Designing an antibody Fv against a helix-turn-helix protein

The starting design is an antibody Fv set against a helix-turn-helix domain-containing protein from Ktedonobacterales, possibly just one domain of it. All structures and changes in binding described here are computed, and none has been checked by experiment.

Target: MSQRRSDVVLAPVMQSGDVPLLLLTITQAAQRLNVSRSLLYDLVLSGEMVSIKIKKARRIPVAELEAFIQKQLQGGKDDE

Starting design: VH: QVQLQQSGAEVMKPGASVKISCKGTGYTFTDYNIEWVKQRPGHGLERIGEIEPYDGTTNYNEKFRGKATFTADKSSKTAYMQLSSLTSEDSAVYYCARLNFRIGAFDYWGQGTSVTVSS VL: DVLMTQTPLSLPVSLGDQASISCRSSQSYDGNDLNNSLEWYLQKPGQSPKLLIYKVSNRASGVPDRFSGSGSGTDFTLKISRVEAEDLGVYYCFQELGSSMTFGGGTKLEIK

Co-folded model of the target and the binder:
Amino acid sequence: MSQRRSDVVLAPVMQSGDVPLLLLTITQAAQRLNVSRSLLYDLVLSGEMVSIKIKKARRIPVAELEAFIQKQLQGGKDDE
Amino acid sequence: QVQLQQSGAEVMKPGASVKISCKGTGYTFTDYNIEWVKQRPGHGLERIGEIEPYDGTTNYNEKFRGKATFTADKSSKTAYMQLSSLTSEDSAVYYCARLNFRIGAFDYWGQGTSVTVSS
Amino acid sequence: DVLMTQTPLSLPVSLGDQASISCRSSQSYDGNDLNNSLEWYLQKPGQSPKLLIYKVSNRASGVPDRFSGSGSGTDFTLKISRVEAEDLGVYYCFQELGSSMTFGGGTKLEIK
């Protein structure tokens, strides 16, 4: 059975030159979730928010923000 | 010991541009973001934005988009802020500060750079 | 932007007195997690700001235990249990609520 009745889709983060970003900085991800940068960083350190590294730069996939929100919405669902 | 050393005071004419430097020593420069803060008499402190020195990625307070431009040079361990199209509203002391994500705060500050725009 | 209102604007005290400085935000996104990013800074005369308190109540390294922070929701307080001459200056709060990152207007602590 599908675990999702609706998917969370975030509007693209736009940079100069109008190319949507797939990967966000800690600051950008925090802004998209409307939380502090240190809270977002704590989520990354705990493993609650998945991040990747490109060389030494830490980035949060937009898909991970969507998955994180979906997981929070599912916390009260009946199929628990 | 962590130090952020800023460039000296600037006296500028309206319409000019100015570039302020902030050199970070005593820590791994590329591991921390550099934040820029404006202080005008009577207006307190105002965040301008940040730069990640590792790859030059920036984030600006919307109020300063188009006014401030951040760059960084990893080899000289120096961050820069350029202010364009100067007006009297840009006369202020400008600080750089190191952002520590773990504590969520600006743990070390530069000494400040005074910019005076004379009309 | 979230506005941060500090009171009082000026706080004259005698040495050894307790001082209390308030910071109030114009919006609350209150859950416990959103409020863990309130800071206090002290700018002494002629100096740059220095971190005193982070995440509401945690003292930064080297900050004396006479400084304490508290609060939740929209209301936050910095207390100094016994004011010393070295405590003179302007105190700023800073709140980070996602896309809004703003300083309070400042409170000048003056010794009388």
């Amino acid at each position: 059975m599908s675990q999702r009745r609706s998917d969370v889709v975030l509007a693209p983060v736009m940079q100069s030159g109008d190319v949507p970003l797939l990967l966000l900085t800690i600051t950008q991800a925090a802004q998209r979730l409307n939380v502090s940068r240190s809270l977002l960083y704590d989520l990354v350190l705990s493993g609650e928010m998945v991040s990747i590294k490109i060389k030494k730069a830490r980035r949060i996939p937009v898909a991970e923000l969507e998955a994180f929100i979906q997981k929070q919405l599912q916390g009260g669902k009946d199929d628990e | 010991q962590v130090q952020l050393q800023q460039s000296g005071a600037e006296v500028m004419k309206p319409g000019a541009s100015v570039k302020i430097s902030c050199k970070g020593t005593g820590y791994t420069f590329t591991d921390y973001n550099i934040e820029w803060v404006k202080q005008r008499p009577g207006h307190g402190l105002e965040r301008i934005g940040e730069i990640e020195p590792y790859d030059g990625t920036t984030n600006y307070n919307e109020k300063f988009r188009g006014k401030a431009t951040f760059t960084a040079d990893k080899s000289s361990k120096t961050a820069y802020m350029q202010l364009s199209s100067l007006t009297s509203e840009d006369s202020a002391v400008y600080y750089c500060a190191r952002l520590n994500f773990r504590i969520g705060a600006f743990d070390y500050w530069g000494q400040g750079t005074s910019v005076t725009v004379s009309s | 932007d979230v506005l941060m209102t500090q009171t009082p604007l000026s706080l004259p005290v005698s040495l050894g007195d307790q001082a209390s400085i308030s910071c109030r935000s114009s919006q609350s996104y209150d859950g416990n997690d959103l409020n863990n990013s309130l800071e206090w800074y002290l700018q002494k005369p002629g100096q740059s700001p220095k971190l005193l308190i982070y995440k509401v109540s945690n003292r930064a390294s080297g900050v004396p235990d006479r400084f304490s922070g508290s609060g939740s929701g929209t209301d936050f307080t910095l207390k100094i249990s016994r004011v010393e001459a070295e405590d003179l200056g302007v105190y700023y709060c800073f709140q980070e609520l996602g896309s809004s990152m703003t300083f309070g207007g400042g409170t000048k602590l003056e010794i009388k």

Numbering runs sequentially along each chain and follows no antibody scheme. The Fv gathers around target R37, which forms salt bridges with heavy-chain E35 and E50 and light-chain E96. Heavy-chain L99 and F101 and light-chain M101 lie against the same arginine, and the like-charged heavy-chain R47 is close by. CDR-H2 reaches across target T25, T27, Q31, K56, A57 and R59. Light-chain G98 makes a backbone-to-backbone hydrogen bond with target V35, and light-chain K55 pairs with target D42. This design is the first incumbent, and a variant displaces the incumbent only by improving on it.

Variant 1. Heavy-chain L99E, in CDR-H3, is predicted to bind much more weakly. The leucine rests against target R37, whereas the glutamate variant cannot be placed reliably on the target. With three glutamates already around that arginine, another probably crowds negative charge where a nonpolar surface is more useful. Leucine stays.

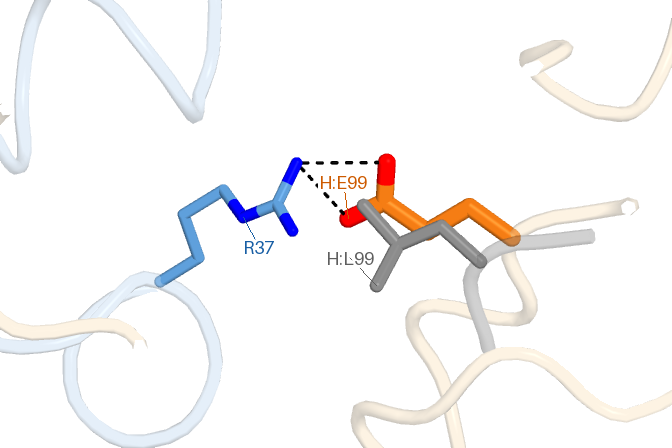
Heavy-chain L99E beside target R37, with the old side chain in gray, the new one in orange and the target in blue. Throughout, dashed lines are the polar contacts of just the one model drawn; the text follows the consensus of the predictions, so the two can differ.

Variant 2. Light-chain L97F, in CDR-L3, leaves predicted binding about the same. Leucine only grazes target N34, and phenylalanine settles against it, but the backbone bond between light-chain G98 and target V35 disappears. Gain and loss may cancel, and the incumbent stands.

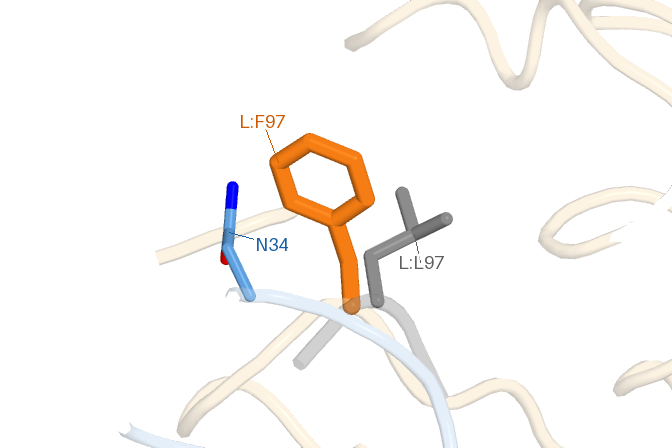
Light-chain L97F next to target N34.

Variant 3. With heavy-chain E50Y, in CDR-H2, the Fv is predicted to bind far more weakly. The glutamate contacts target T27, hydrogen-bonds to it and forms a salt bridge with target R37. The tyrosine variant gives no dependable structure, so lost charge and added bulk are only likely explanations. The replacement is dropped.

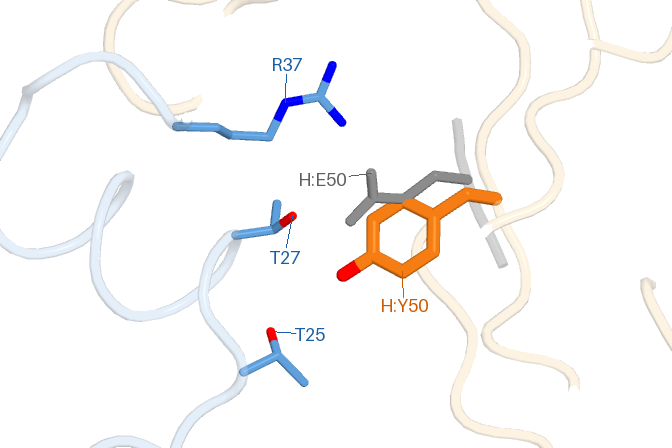
Heavy-chain E50Y with target T25, T27 and R37.

Variant 4. Heavy-chain T57S, in CDR-H2, makes no appreciable difference to predicted binding. Serine keeps the hydrogen bond to target R59 but, lacking threonine's methyl group, loses contact with target T25. That loss appears to cost little, and the incumbent is unchanged.

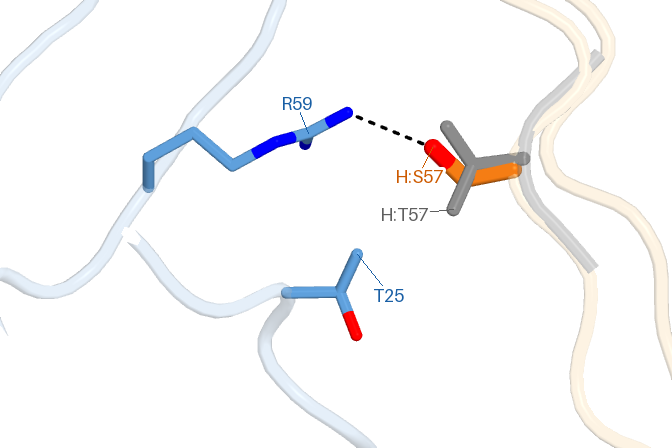
Heavy-chain T57S near target T25 and R59.

Variant 5. Heavy-chain F101Y + light-chain G98P, in CDR-H3 and CDR-L3, is predicted to bind more weakly. Tyrosine preserves the ring's contacts with target I26, R37 and Y41 and adds a hydrogen bond to target T27. Proline lies against target N34 and V35 but loses glycine's backbone bond to V35. Its rigid backbone and missing amide hydrogen could be responsible, although the two replacements cannot be judged separately. Neither is kept.

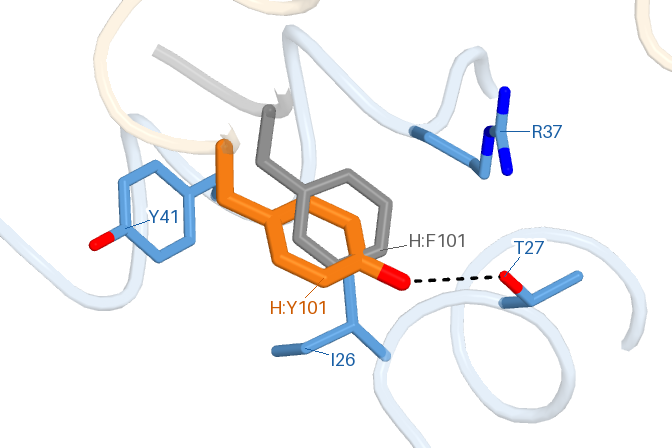
Heavy-chain F101Y among target I26, T27, R37 and Y41.

Variant 6. Light-chain D33G + S99G, in CDR-L1 and CDR-L3, is predicted to bind about as tightly as the incumbent. The aspartate only brushes target L39, and its replacement makes no lasting contact. The serine skims target Q31 and N34, while glycine there skims only Q31, which light-chain M101 now also contacts. Both original side chains seem peripheral, and the pair is not carried forward.

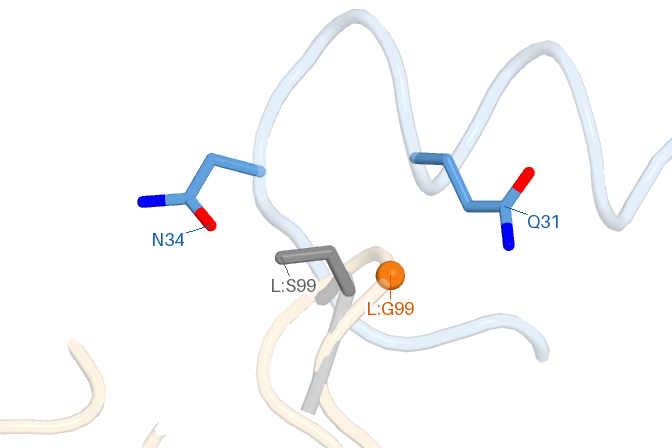
Light-chain S99G near target Q31 and N34.

Variant 7. Heavy-chain N59T, in CDR-H2, weakens predicted binding. Threonine still sits against target T27 but loses asparagine's hydrogen bond to target Q31, and the bond from light-chain G98 to target V35 also goes. The longer amide side chain probably supplies the reach needed here, and asparagine remains.

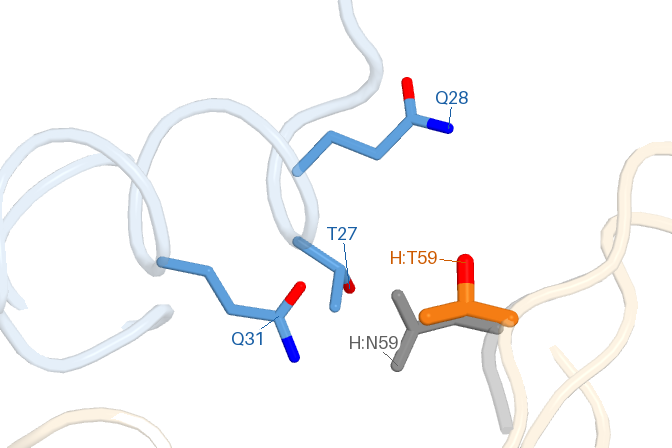
Heavy-chain N59T with target T27, Q28 and Q31.

Variant 8. Light-chain G98T, in CDR-L3, is predicted to bind more weakly. The backbone bond to target V35 gives way to glancing contact with target N34 and V35. Together with the proline variant, this suggests that glycine's small size or flexibility lets the loop approach the target backbone. Glycine is retained.

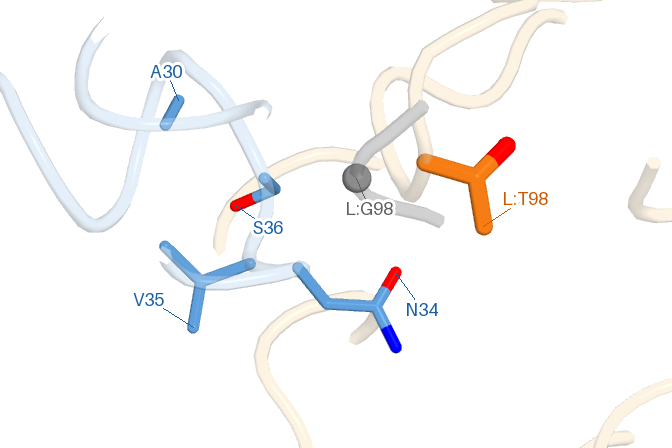
Light-chain G98T alongside target A30, N34, V35 and S36.

Variant 9. With heavy-chain T57V, in CDR-H2, the Fv is predicted to bind more tightly. Valine has threonine's shape with a methyl in place of the hydroxyl, so it keeps the contact with target T25 and gives up the hydrogen bond to target R59. Serine makes the opposite trade and gains nothing. Nonpolar contact may therefore be worth more here than a hydroxyl, which must shed water to form its bond. This variant becomes the incumbent.

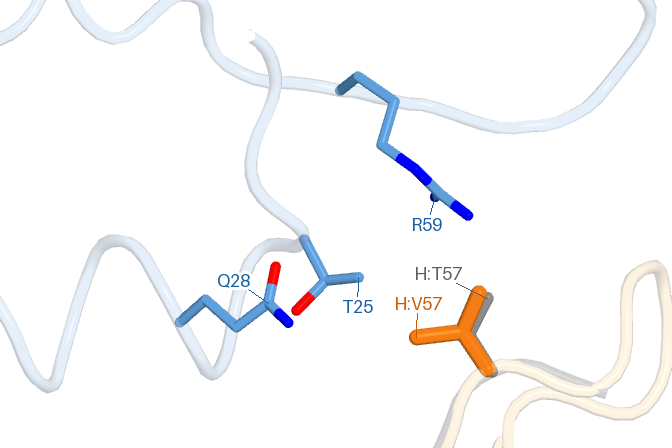
Heavy-chain T57V with target T25, Q28 and R59.

Variant 10. Heavy-chain Y54R, in CDR-H2, is predicted to bind much more weakly. In the incumbent, tyrosine lies along target K55, K56 and A57. Arginine keeps only the last two, and light-chain G98 loses its bond to target V35. A positive charge beside these lysines is plausibly repelled, and the replacement is discarded.

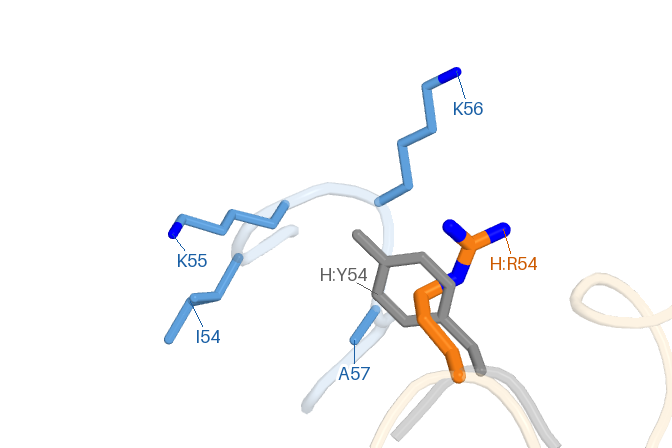
Heavy-chain Y54R beside target I54, K55, K56 and A57.

Variant 11. Heavy-chain D55M, in CDR-H2, tightens predicted binding. The aspartate's salt bridge with target R59 is exchanged for faint contact with target A57 and R59, and heavy-chain E52 loses contact with target T25. These contacts do not explain the gain. The new incumbent carries heavy-chain D55M + T57V.

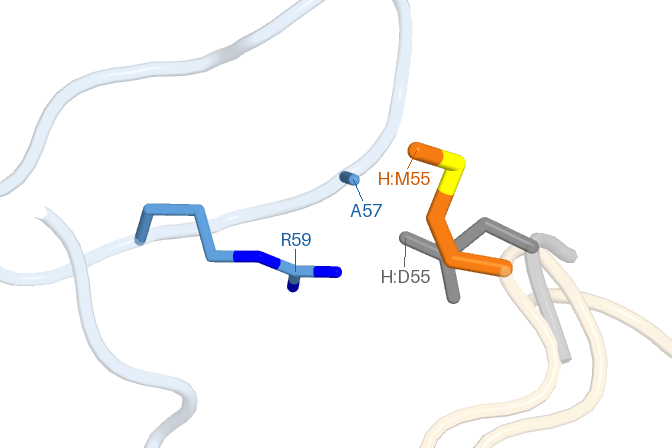
Heavy-chain D55M near target A57 and R59.

Variant 12. Heavy-chain E50H, in CDR-H2, is predicted to bind far more weakly. Histidine still touches target T27 but makes neither the hydrogen bond to it nor the salt bridge with target R37. Heavy-chain N59 also loses its bond to target Q31. Since tyrosine fares badly too, this site appears to need its carboxylate, and glutamate stays.

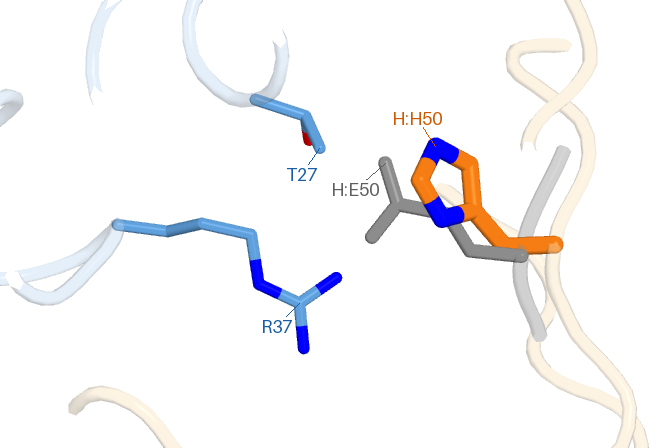
Heavy-chain E50H with target T27 and R37.

Variant 13. Light-chain S99Y, in CDR-L3, leaves predicted binding essentially level. In the incumbent, serine contacts target Q31 and hydrogen-bonds through its backbone to target N34. Tyrosine retains only the Q31 contact. The position seems tolerant of size, and the incumbent holds.

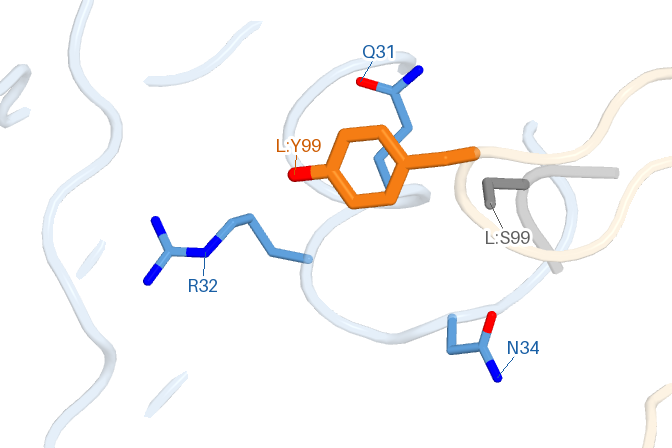
Light-chain S99Y near target Q31, R32 and N34.

Variant 14. Heavy-chain Y54E + L99F, in CDR-H2 and CDR-H3, is predicted to bind more tightly. Glutamate stays against target K56 and A57, loses target K55 and forms no salt bridge. Phenylalanine rests on target R37, as leucine does. A negative charge may suit the lysine-bearing loop, and an aromatic ring may offer the arginine a broader face, but neither replacement is tested alone. Both enter the incumbent.

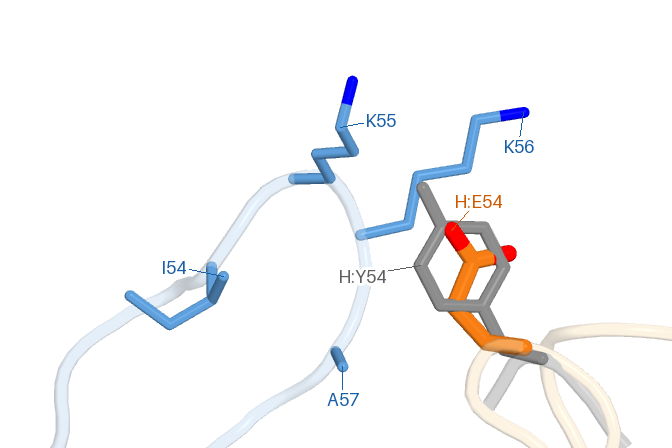
Heavy-chain Y54E beside target I54, K55, K56 and A57.

Variant 15. With heavy-chain R102K, in CDR-H3, predicted binding hardly moves. Arginine lightly touches target Y41, D42 and L45, and lysine just reaches the first two. Keeping the charge at such a marginal contact probably changes little, and arginine remains.

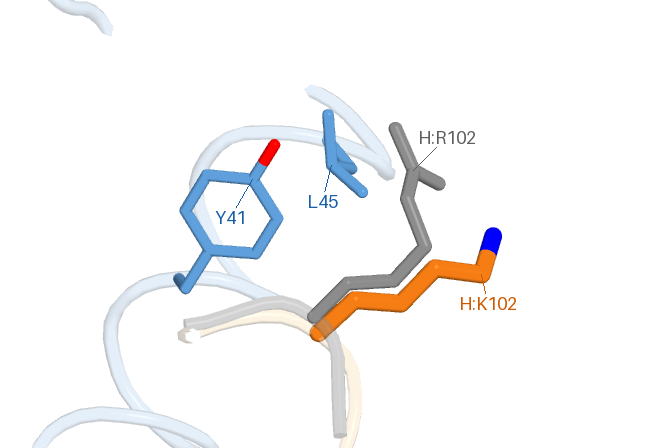
Heavy-chain R102K near target Y41 and L45.

The best design overall is variant 14, which carries heavy-chain Y54E + D55M + T57V + L99F and an unchanged light chain. It is predicted to bind far more tightly than the starting design, and its interface is modelled with confidence.

Final design: VH: QVQLQQSGAEVMKPGASVKISCKGTGYTFTDYNIEWVKQRPGHGLERIGEIEPEMGVTNYNEKFRGKATFTADKSSKTAYMQLSSLTSEDSAVYYCARFNFRIGAFDYWGQGTSVTVSS VL: DVLMTQTPLSLPVSLGDQASISCRSSQSYDGNDLNNSLEWYLQKPGQSPKLLIYKVSNRASGVPDRFSGSGSGTDFTLKISRVEAEDLGVYYCFQELGSSMTFGGGTKLEIK

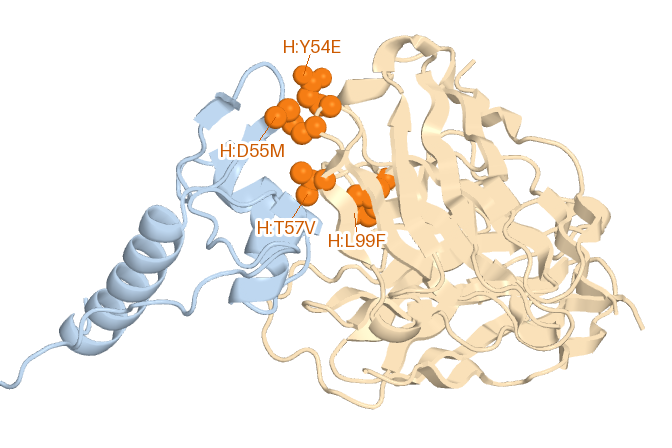
The whole final complex, with the target in pale blue, the binder in pale orange and the side chains that differ from the start as orange spheres.

The predictions favor a binder that surrounds target R37 with both charge and nonpolar surface. Heavy-chain E35 and E50 and light-chain E96 supply the carboxylates, while heavy-chain F99 and F101 and light-chain M101 supply the packing. Nearby, they favor an amide at heavy-chain 59 to reach target Q31, and glycine at light-chain 98 to meet the backbone of target V35.

Along CDR-H2, the preference is for nonpolar side chains at heavy-chain 55 and 57, which in the final design lie against target A57 and T25 respectively, while heavy-chain E52 keeps a salt bridge with target R59. Glutamate at heavy-chain 54 and phenylalanine at heavy-chain 99 are supported only as a pair. Light-chain 97 and 99 and heavy-chain 102 appear tolerant of the replacements tried. The predictions argue against exchanging heavy-chain E50 for a ring, putting an acid at heavy-chain 99, placing a positive charge at heavy-chain 54, shortening heavy-chain N59 or adding bulk at light-chain G98.